The target was a DUF2190 domain-containing protein from Phyllobacteriaceae.

Target sequence: MLSNERNTKSRTANRRVVPVKAATVIFAGALVVNDAGKAAPGKTAAGLVGLGRAAETVDNTSGGKSIEIDAGTFLFGNSSADPVTAASIGKDVYIVDDETVAATSDTNARSVAGICFDVDDSGVWVTFA

Starting minibinder sequence: DEFGYDYDLSPEDRAEYQEQKRAYKAEGYSRAQLERFLRYIAWRLRLRARGGDRDRDRDRRRQ

Computed backbone of the complex, before any changes:
């Protein structure tokens, strides 16, 4: 509880560094998720949260590595089985894998990637905060 | 197995490849993601084996 001014530190909110999950390779450009405090490639699973786009390829098969993840708006593939449409703009989109998003959670089998900023013939523009 | 990227690796490197494969499969990735992961791992293990051979050759020359 504050009773006076606070010198709140700030930083640019476009990149973060997260430890990579054990036995994991993340390829540059991948949709990266937070899996219980560790970065991993996107996949169809519950309990994940989309973080953004991998800034670089990181091979953590030996352990001890971290990865730079870009926040922002990036283009990913559109699921053919559960396509994102214009009706999805402004709503959550869901992780299929490390390059593909879908319109629904598929009865909670998928985790949220981010917000659909736009969708066109090239794919889905997804915003990560 | 059906990917077969490890057949030309040493027994030790093949064992590491198989362990990485087992760990990665447990995480529920798609078949395409698993294939990309395994191709990358096999490539890296071959690269490491080449570096190790050069190091052994240097050590022999010093002796």
């Amino acid at each position: 509880m504050l009773s006076n001014e606070r010198n709140t530190k700030s930083r640019t909110a476009n990149r973060r560094v997260v430890p990579v999950k054990a036995a994991t390779v993340i390829f540059a450009g991948a949709l990266v998720v937070n899996d219980a405090g560790k970065a991993a490639p996107g996949k169809t699973a519950a309990g994940l949260v989309g973080l953004g786009r991998a800034a670089e390829t990181v091979d953590n098969t030996s352990g001890g590595k971290s990865i730079e993840i870009d926040a922002g708006t990036f283009l990913f593939g559109n699921s053919s089985a559960d396509p994102v449409t214009a009706a999805s703009i402004g709503k959550d989109v869901y992780i299929v894998d490390d390059e593909t998003v879908a319109a629904t959670s598929d009865t909670n089998a998928r985790s949220v990637a981010g917000i659909c900023f736009d969708v066109d013939d090239s794919g889905v523009w997804v915003t990560f905060a | 197995d059906e990917f077969g990227y490890d057949y030309d690796l040493s027994p030790e490197d093949r064992a590491e490849y198989q362990e990485q494969k087992r760990a990665y499969k447990a995480e529920g990735y798609s078949r395409a993601q698993l294939e990309r992961f395994l191709r990358y791992i096999a490539w890296r293990l071959r690269l490491r084996a080449r570096g190790g051979d050069r190091d052994r050759d240097r050590d022999r020359r010093r002796q």

All structures and outcomes described here were computed, and none rests on an experimental measurement of binding.

## Variant 1: binder position 20

The swap p.Gln20Leu produced a predicted gain. In the binder's first helix, Gln20 had rested against the target's Thr61; leucine kept that contact and also reached the target's Ala23. A nonpolar side chain plausibly suited the methyl groups of these two loop residues better than an amide did. Elsewhere, the binder's Tyr29 acquired a hydrogen bond to the backbone of target Pro41. This variant became the incumbent, the design against which later swaps were judged.

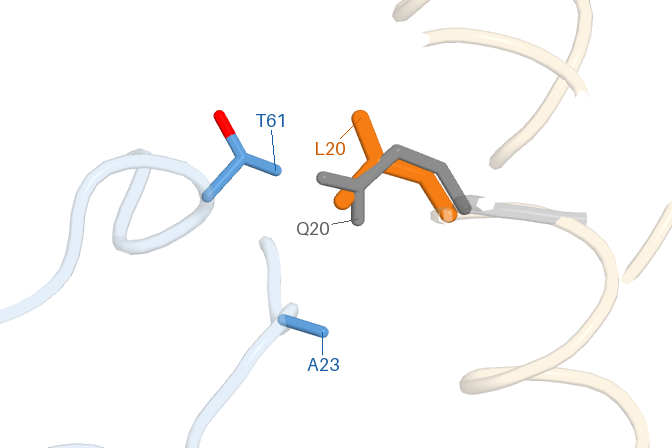
The p.Gln20Leu swap beside target Ala23 and Thr61, with the old side chain in gray, the new one in orange and the target's residues in blue. Throughout, dashed lines are the polar contacts of just the one model drawn; some don't hold up in repeat predictions, and the text doesn't count them.

## Variant 2: binder position 44

A predicted loss followed p.Arg44His. Arg44, in the second helix, had formed a salt bridge with the target's Asp59, whereas histidine only grazed that residue. Being shorter and mostly uncharged at neutral pH, histidine was probably a poor partner for the carboxylate at this distance. The hydrogen bonds from binder Tyr40 to target Asp59 and from binder Tyr29 to target Pro41 also disappeared. Arginine was retained.

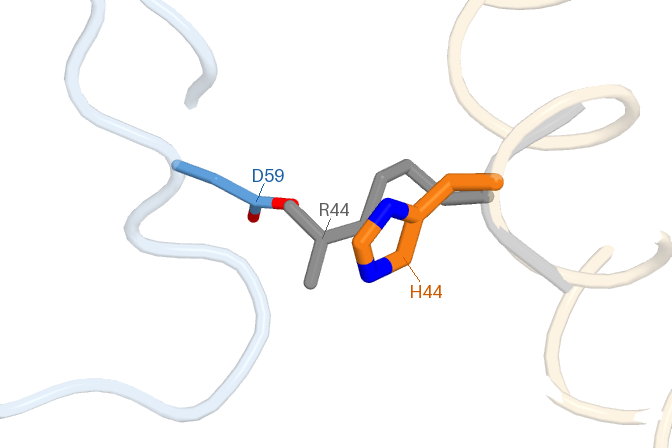
The p.Arg44His swap shown with target Asp59.

## Variant 3: binder position 40

With p.Tyr40Gln, the result was a large predicted loss. From the second helix, Tyr40 had lain against the target's Val25, Phe27 and Asp59 and had hydrogen-bonded to the aspartate. The variant could not be placed on the target with confidence, so its contacts were unknown. Glutamine can form hydrogen bonds too, which suggested that the missing feature was a flat, rigid ring to cover the neighboring hydrophobic surface. The swap was discarded.

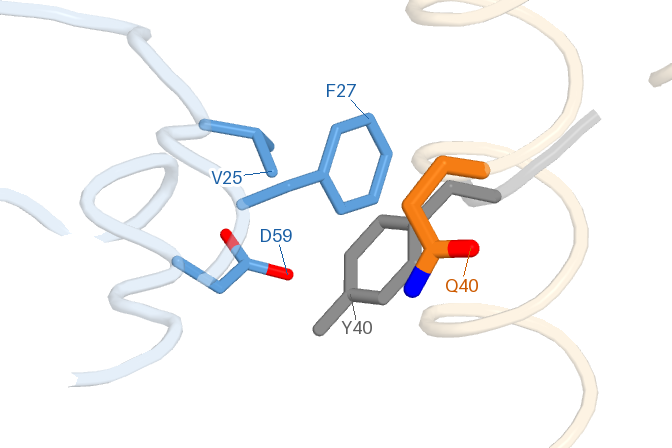
The p.Tyr40Gln swap with target Val25, Phe27 and Asp59.

## Variant 4: binder position 37

The p.Phe37Ile variant registered a predicted loss. Phe37, in the second helix, had pressed against the target's Val25 and Thr61, while isoleucine made only glancing contact with target Val25 and Phe27. The binder's Tyr24 picked up contacts with target Ala23 and Thr24, including a hydrogen bond to the Ala23 backbone, but binder Tyr29 and Tyr40 lost their hydrogen bonds to the target. Hydrophobicity alone seemed insufficient here: the smaller, branched side chain probably left space that the phenyl ring had filled. Phe37 stayed.

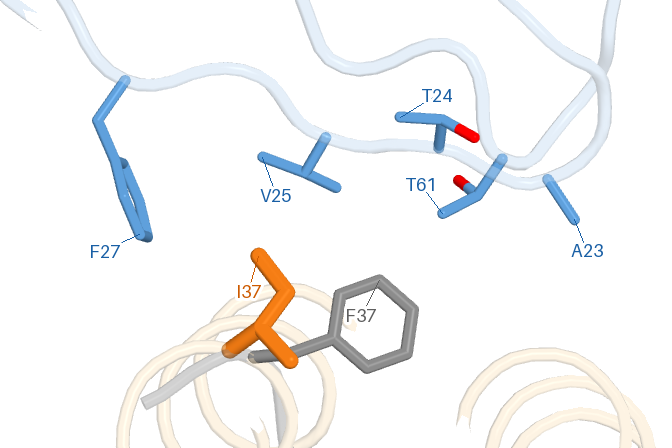
The p.Phe37Ile swap among target Ala23, Thr24, Val25, Phe27 and Thr61.

## Variant 5: binder positions 29 and 37

Combining p.Tyr29Arg+p.Phe37Leu led to a large predicted loss. Tyr29, in the loop between the binder's helices, had leaned on the target's Pro41 and Lys43 and hydrogen-bonded to the Pro41 backbone, while Phe37 had covered target Val25 and Thr61. No reliable binding arrangement emerged once both rings were gone. Arginine may have been unwelcome beside a lysine, and leucine may have underfilled its site, but the effects could not be separated. Neither swap was kept.

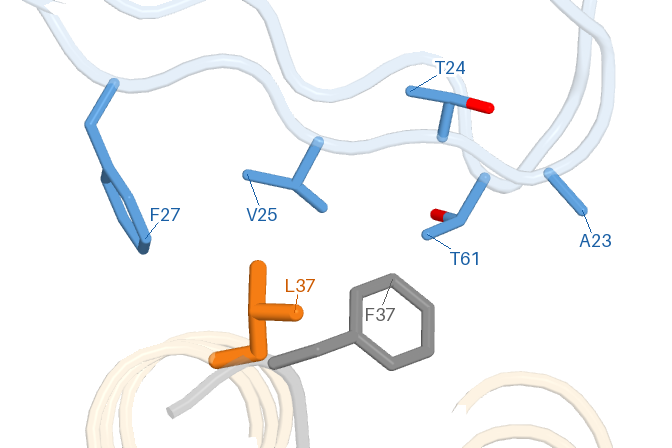
The p.Phe37Leu swap of this pair, with target Ala23, Thr24, Val25, Phe27 and Thr61.

## Variant 6: binder position 29

On its own, p.Tyr29Leu caused a large predicted loss. The model no longer settled on a dependable position for the binder, so nothing could be said about leucine's contacts. Aromatic rings often lie well against proline and the aliphatic stem of lysine, as tyrosine had against target Pro41 and Lys43. Leucine offered neither that flat face nor a hydroxyl, and either absence could have contributed. The incumbent stood.

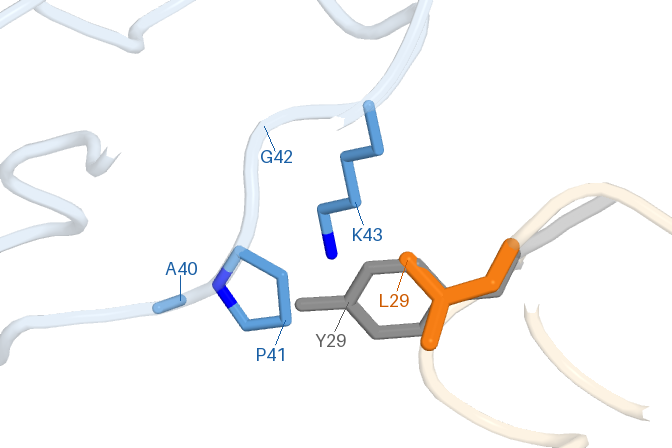
The p.Tyr29Leu swap next to target Ala40, Pro41, Gly42 and Lys43.

## Variant 7: binder position 24

The swap p.Tyr24Phe yielded a predicted gain. Tyr24, in the first helix, had only brushed the target's Ala23 and Pro41, and phenylalanine brushed just Ala23. These contacts did not explain the improvement. One possibility was that removing a hydroxyl with no steady partner on the target made the ring easier to accommodate beside nonpolar residues. The new incumbent carried both Leu20 and Phe24.

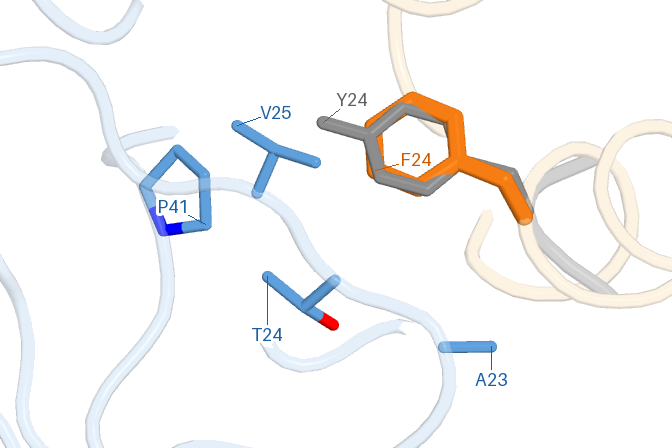
The p.Tyr24Phe swap with target Ala23, Thr24, Val25 and Pro41.

## Variant 8: binder positions 27 and 37

For p.Glu27Gln+p.Phe37Pro, the predicted loss was large. Glu27, in the first helix, had formed salt bridges with the target's Lys21 and Lys43, despite lying near the like-charged target Asp35. Glutamine gave up those bridges, kept a backbone hydrogen bond to Lys43 and added a hydrogen bond to the backbone of target Ala22.

Proline at binder position 37 met only the target's Phe27, where phenylalanine had by now been touching Thr24, Val25 and Thr61. The binder's Arg36 made new contact with target Phe27, and its Ile41 with target Val25 and Thr61, but its Tyr40 lost the hydrogen bond to target Asp59. The missing charge, the missing ring and proline's tendency to distort a helix were all plausible causes. The pair was rejected.

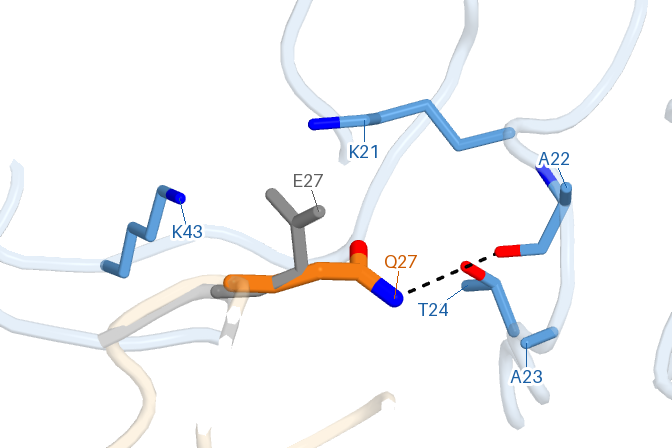
The p.Glu27Gln swap of this pair, with target Lys21, Ala22, Ala23, Thr24 and Lys43.

## Variant 9: binder positions 23 and 29

A large predicted loss accompanied p.Ala23Ser+p.Tyr29Trp. The binder's Ala23, in the first helix, had made only faint contact with the target's own Ala23, whereas binder Tyr29 had been seated against target Pro41 and Lys43. The variant's placement was too uncertain to interpret. Tryptophan may have been too bulky for the tyrosine's site, although serine, which favors helices less than alanine does, could also have contributed. Both swaps were dropped.

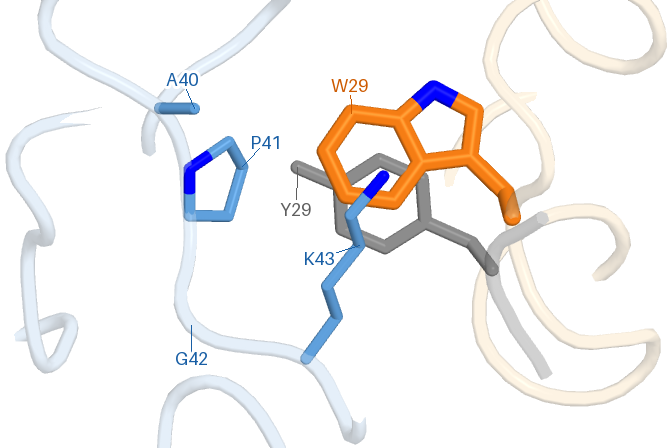
The p.Tyr29Trp swap of this pair, with target Ala40, Pro41, Gly42 and Lys43.

## Variant 10: binder position 36

The prediction was essentially unchanged by p.Arg36Lys. Arg36, in the second helix, had formed a salt bridge with the target's Glu99, and lysine formed one as well. This acidic loop apparently accepted either long, positively charged side chain. With no advantage to the swap, the incumbent kept arginine.

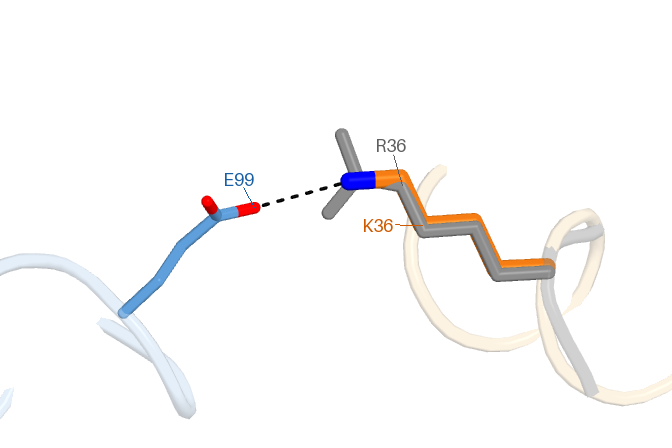
The p.Arg36Lys swap opposite target Glu99.

## Variant 11: binder position 41

Introducing p.Ile41Phe brought a large predicted loss. Ile41, in the second helix, had been in only light contact with the target's Val25 and Thr61, and with phenylalanine there the complex could not be modelled confidently. Light contact evidently did not guarantee spare room: a rigid ring may have crowded the target or neighboring binder side chains. Isoleucine remained.

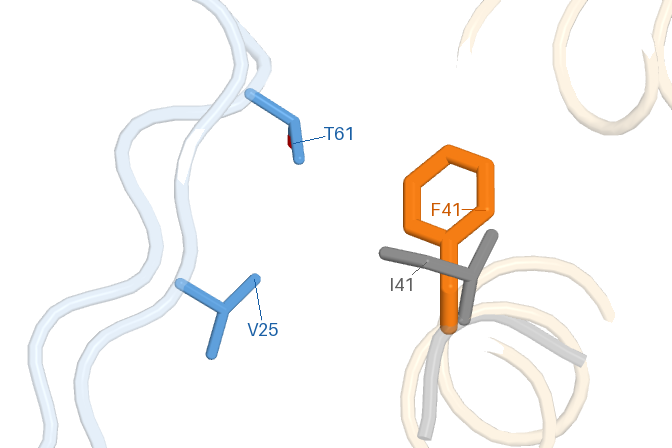
The p.Ile41Phe swap near target Val25 and Thr61.

## Variant 12: binder positions 33 and 37

The pair p.Gln33Glu+p.Phe37Tyr ended in a large predicted loss. Gln33, in the second helix, had hydrogen-bonded to the backbone of target Gly42 and rested on target Asp97; binder Phe37 had contacted target Thr24, Val25 and Thr61. No trustworthy arrangement was found for the variant. Glutamate would have removed a hydrogen-bond donor and put negative charge beside an acidic loop, while tyrosine would have pushed a hydroxyl into a largely nonpolar site. Either could have been responsible, and neither was adopted.

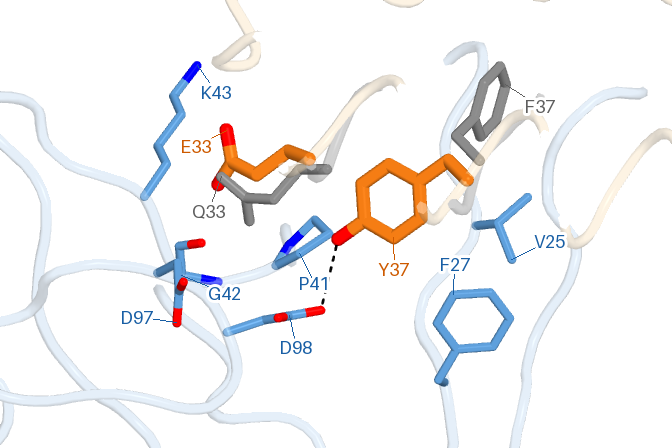
The p.Gln33Glu and p.Phe37Tyr swaps with target Val25, Phe27, Pro41, Gly42, Lys43, Asp97 and Asp98.

## Variant 13: binder position 29

The single swap p.Tyr29Ile gave a large predicted loss. Isoleucine still touched the target's Lys43 but lost both the packing and the hydrogen bond that tyrosine had made with target Pro41. The binder's Phe37 left target Thr24 and Val25 for target Phe27 and Pro41, and binder Glu27 added packing against target Lys21. As with leucine, an aliphatic group seemed unable to replace the ring, and the change was felt beyond the loop itself. Tyr29 was kept.

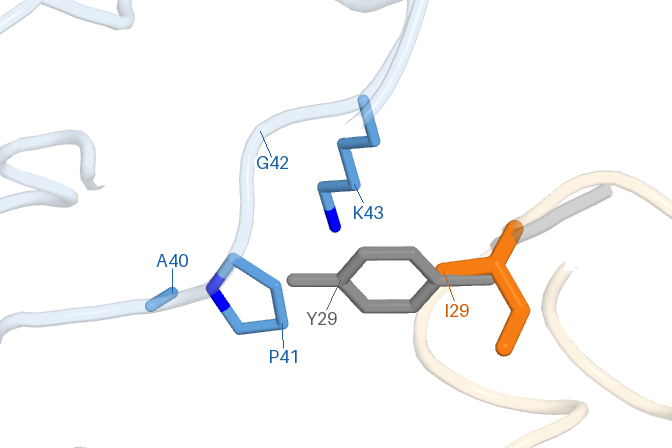
The p.Tyr29Ile swap beside target Ala40, Pro41, Gly42 and Lys43.

## Variant 14: binder position 33

Shortening the side chain by p.Gln33Asn resulted in a large predicted loss. Asparagine hydrogen-bonded to the target's Asp98, but lacked glutamine's bond to the backbone of target Gly42 and its contact with target Asp97. Since the two residues carry the same amide and differ by one methylene, reach was the likely issue. The incumbent retained glutamine.

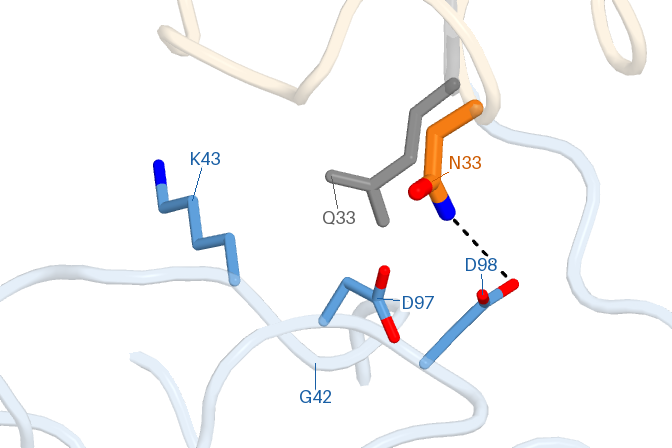
The p.Gln33Asn swap with target Gly42, Lys43, Asp97 and Asp98.

## Variant 15: binder positions 29 and 41

Together, p.Tyr29Ile+p.Ile41Trp incurred a large predicted loss. The swaps removed the tyrosine that had engaged target Pro41 and Lys43, and put a bulky ring where isoleucine had skimmed target Val25 and Thr61. The binder's position was left unresolved. Ile29 alone had already produced a large predicted loss, so tryptophan's share was unknown, though crowding would have been consistent with the earlier phenylalanine result. Neither swap went forward.

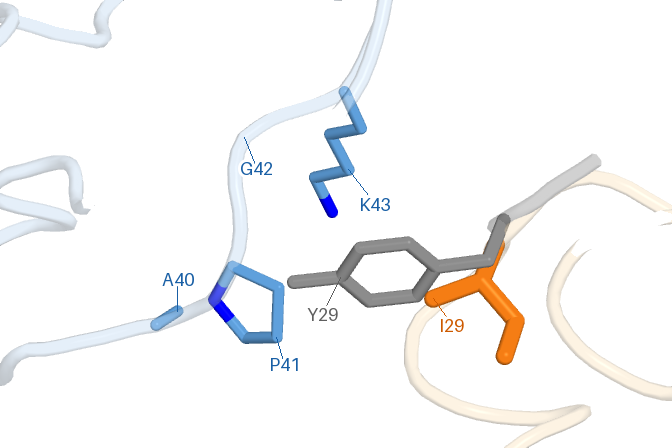
The p.Tyr29Ile swap of this pair, with the variant laid onto the incumbent's pose beside target Ala40, Pro41, Gly42 and Lys43.

## Variant 16: binder positions 4 and 40

With p.Gly4Pro+p.Tyr40His came a large predicted gain. Binder position 4, in a loop, had no persistent contact with the target before or after the swap. His40 preserved tyrosine's contacts with target Val25, Phe27 and Asp59, including the hydrogen bond to Asp59. Meanwhile the binder's Phe24 settled against target Ala23, Thr24 and Val25, its Phe37 lost contact with target Thr24, and its Tyr29 lost the hydrogen bond to target Pro41.

Unlike glutamine, histidine combined a flat ring with hydrogen bonding, and its smaller size may have let the helices seat differently. Proline may instead have helped by stiffening the binder's loop. Neither swap was tested alone, so the credit belonged to the pair, and both were carried forward.

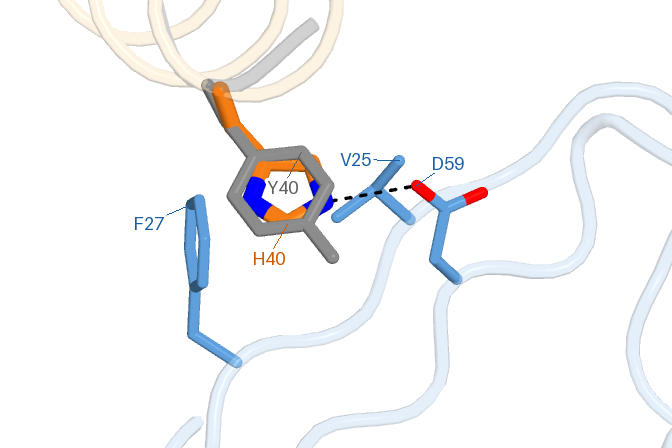
The p.Tyr40His swap of this pair, with target Val25, Phe27 and Asp59.

## The final design and the target's preferences

The best design was variant 16, which carried p.Gly4Pro+p.Gln20Leu+p.Tyr24Phe+p.Tyr40His. It showed a large predicted gain over the starting minibinder, and its interface was modelled with confidence.

Final sequence: DEFPYDYDLSPEDRAEYQELKRAFKAEGYSRAQLERFLRHIAWRLRLRARGGDRDRDRDRRRQ

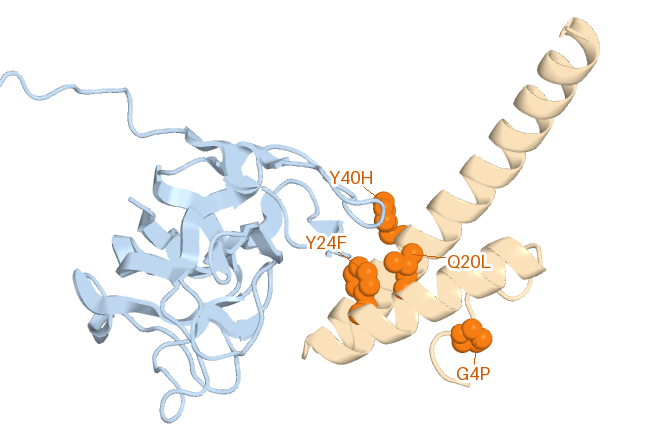
The whole final complex, with the target in pale blue, the binder in pale orange and the side chains that differ from the start as orange spheres.

The predictions favored well-fitted nonpolar side chains over the target surface around Val25. In the final binder, Phe24 covered target Ala23, Thr24, Val25 and Thr61, and Phe37 met target Val25, Phe27 and Pro41, while binder Leu20 and Ile41 rested on target Thr61. At binder position 40 they favored a ring able to hydrogen-bond to target Asp59, either tyrosine or, in company with Pro4, histidine. Tyrosine was preferred at binder position 29, probably for its fit against target Pro41 and Lys43, since the final design did without its hydrogen bond.

Around these residues, the models favored polar groups of matching charge and sufficient length: arginine at binder position 44 for target Asp59, arginine or lysine at 36 for target Glu99, and glutamine at 33 for the target's Gly42 backbone and nearby Asp97 and Asp98. Binder Glu27 paired with target Lys21 and Lys43, although its contribution was never isolated.

The predictions argued against aliphatic replacements for the binder's rings at 29 and 37, glutamine at 40, a bulky aromatic at 41, and shorter side chains that weakened the polar links made from 33 and 44.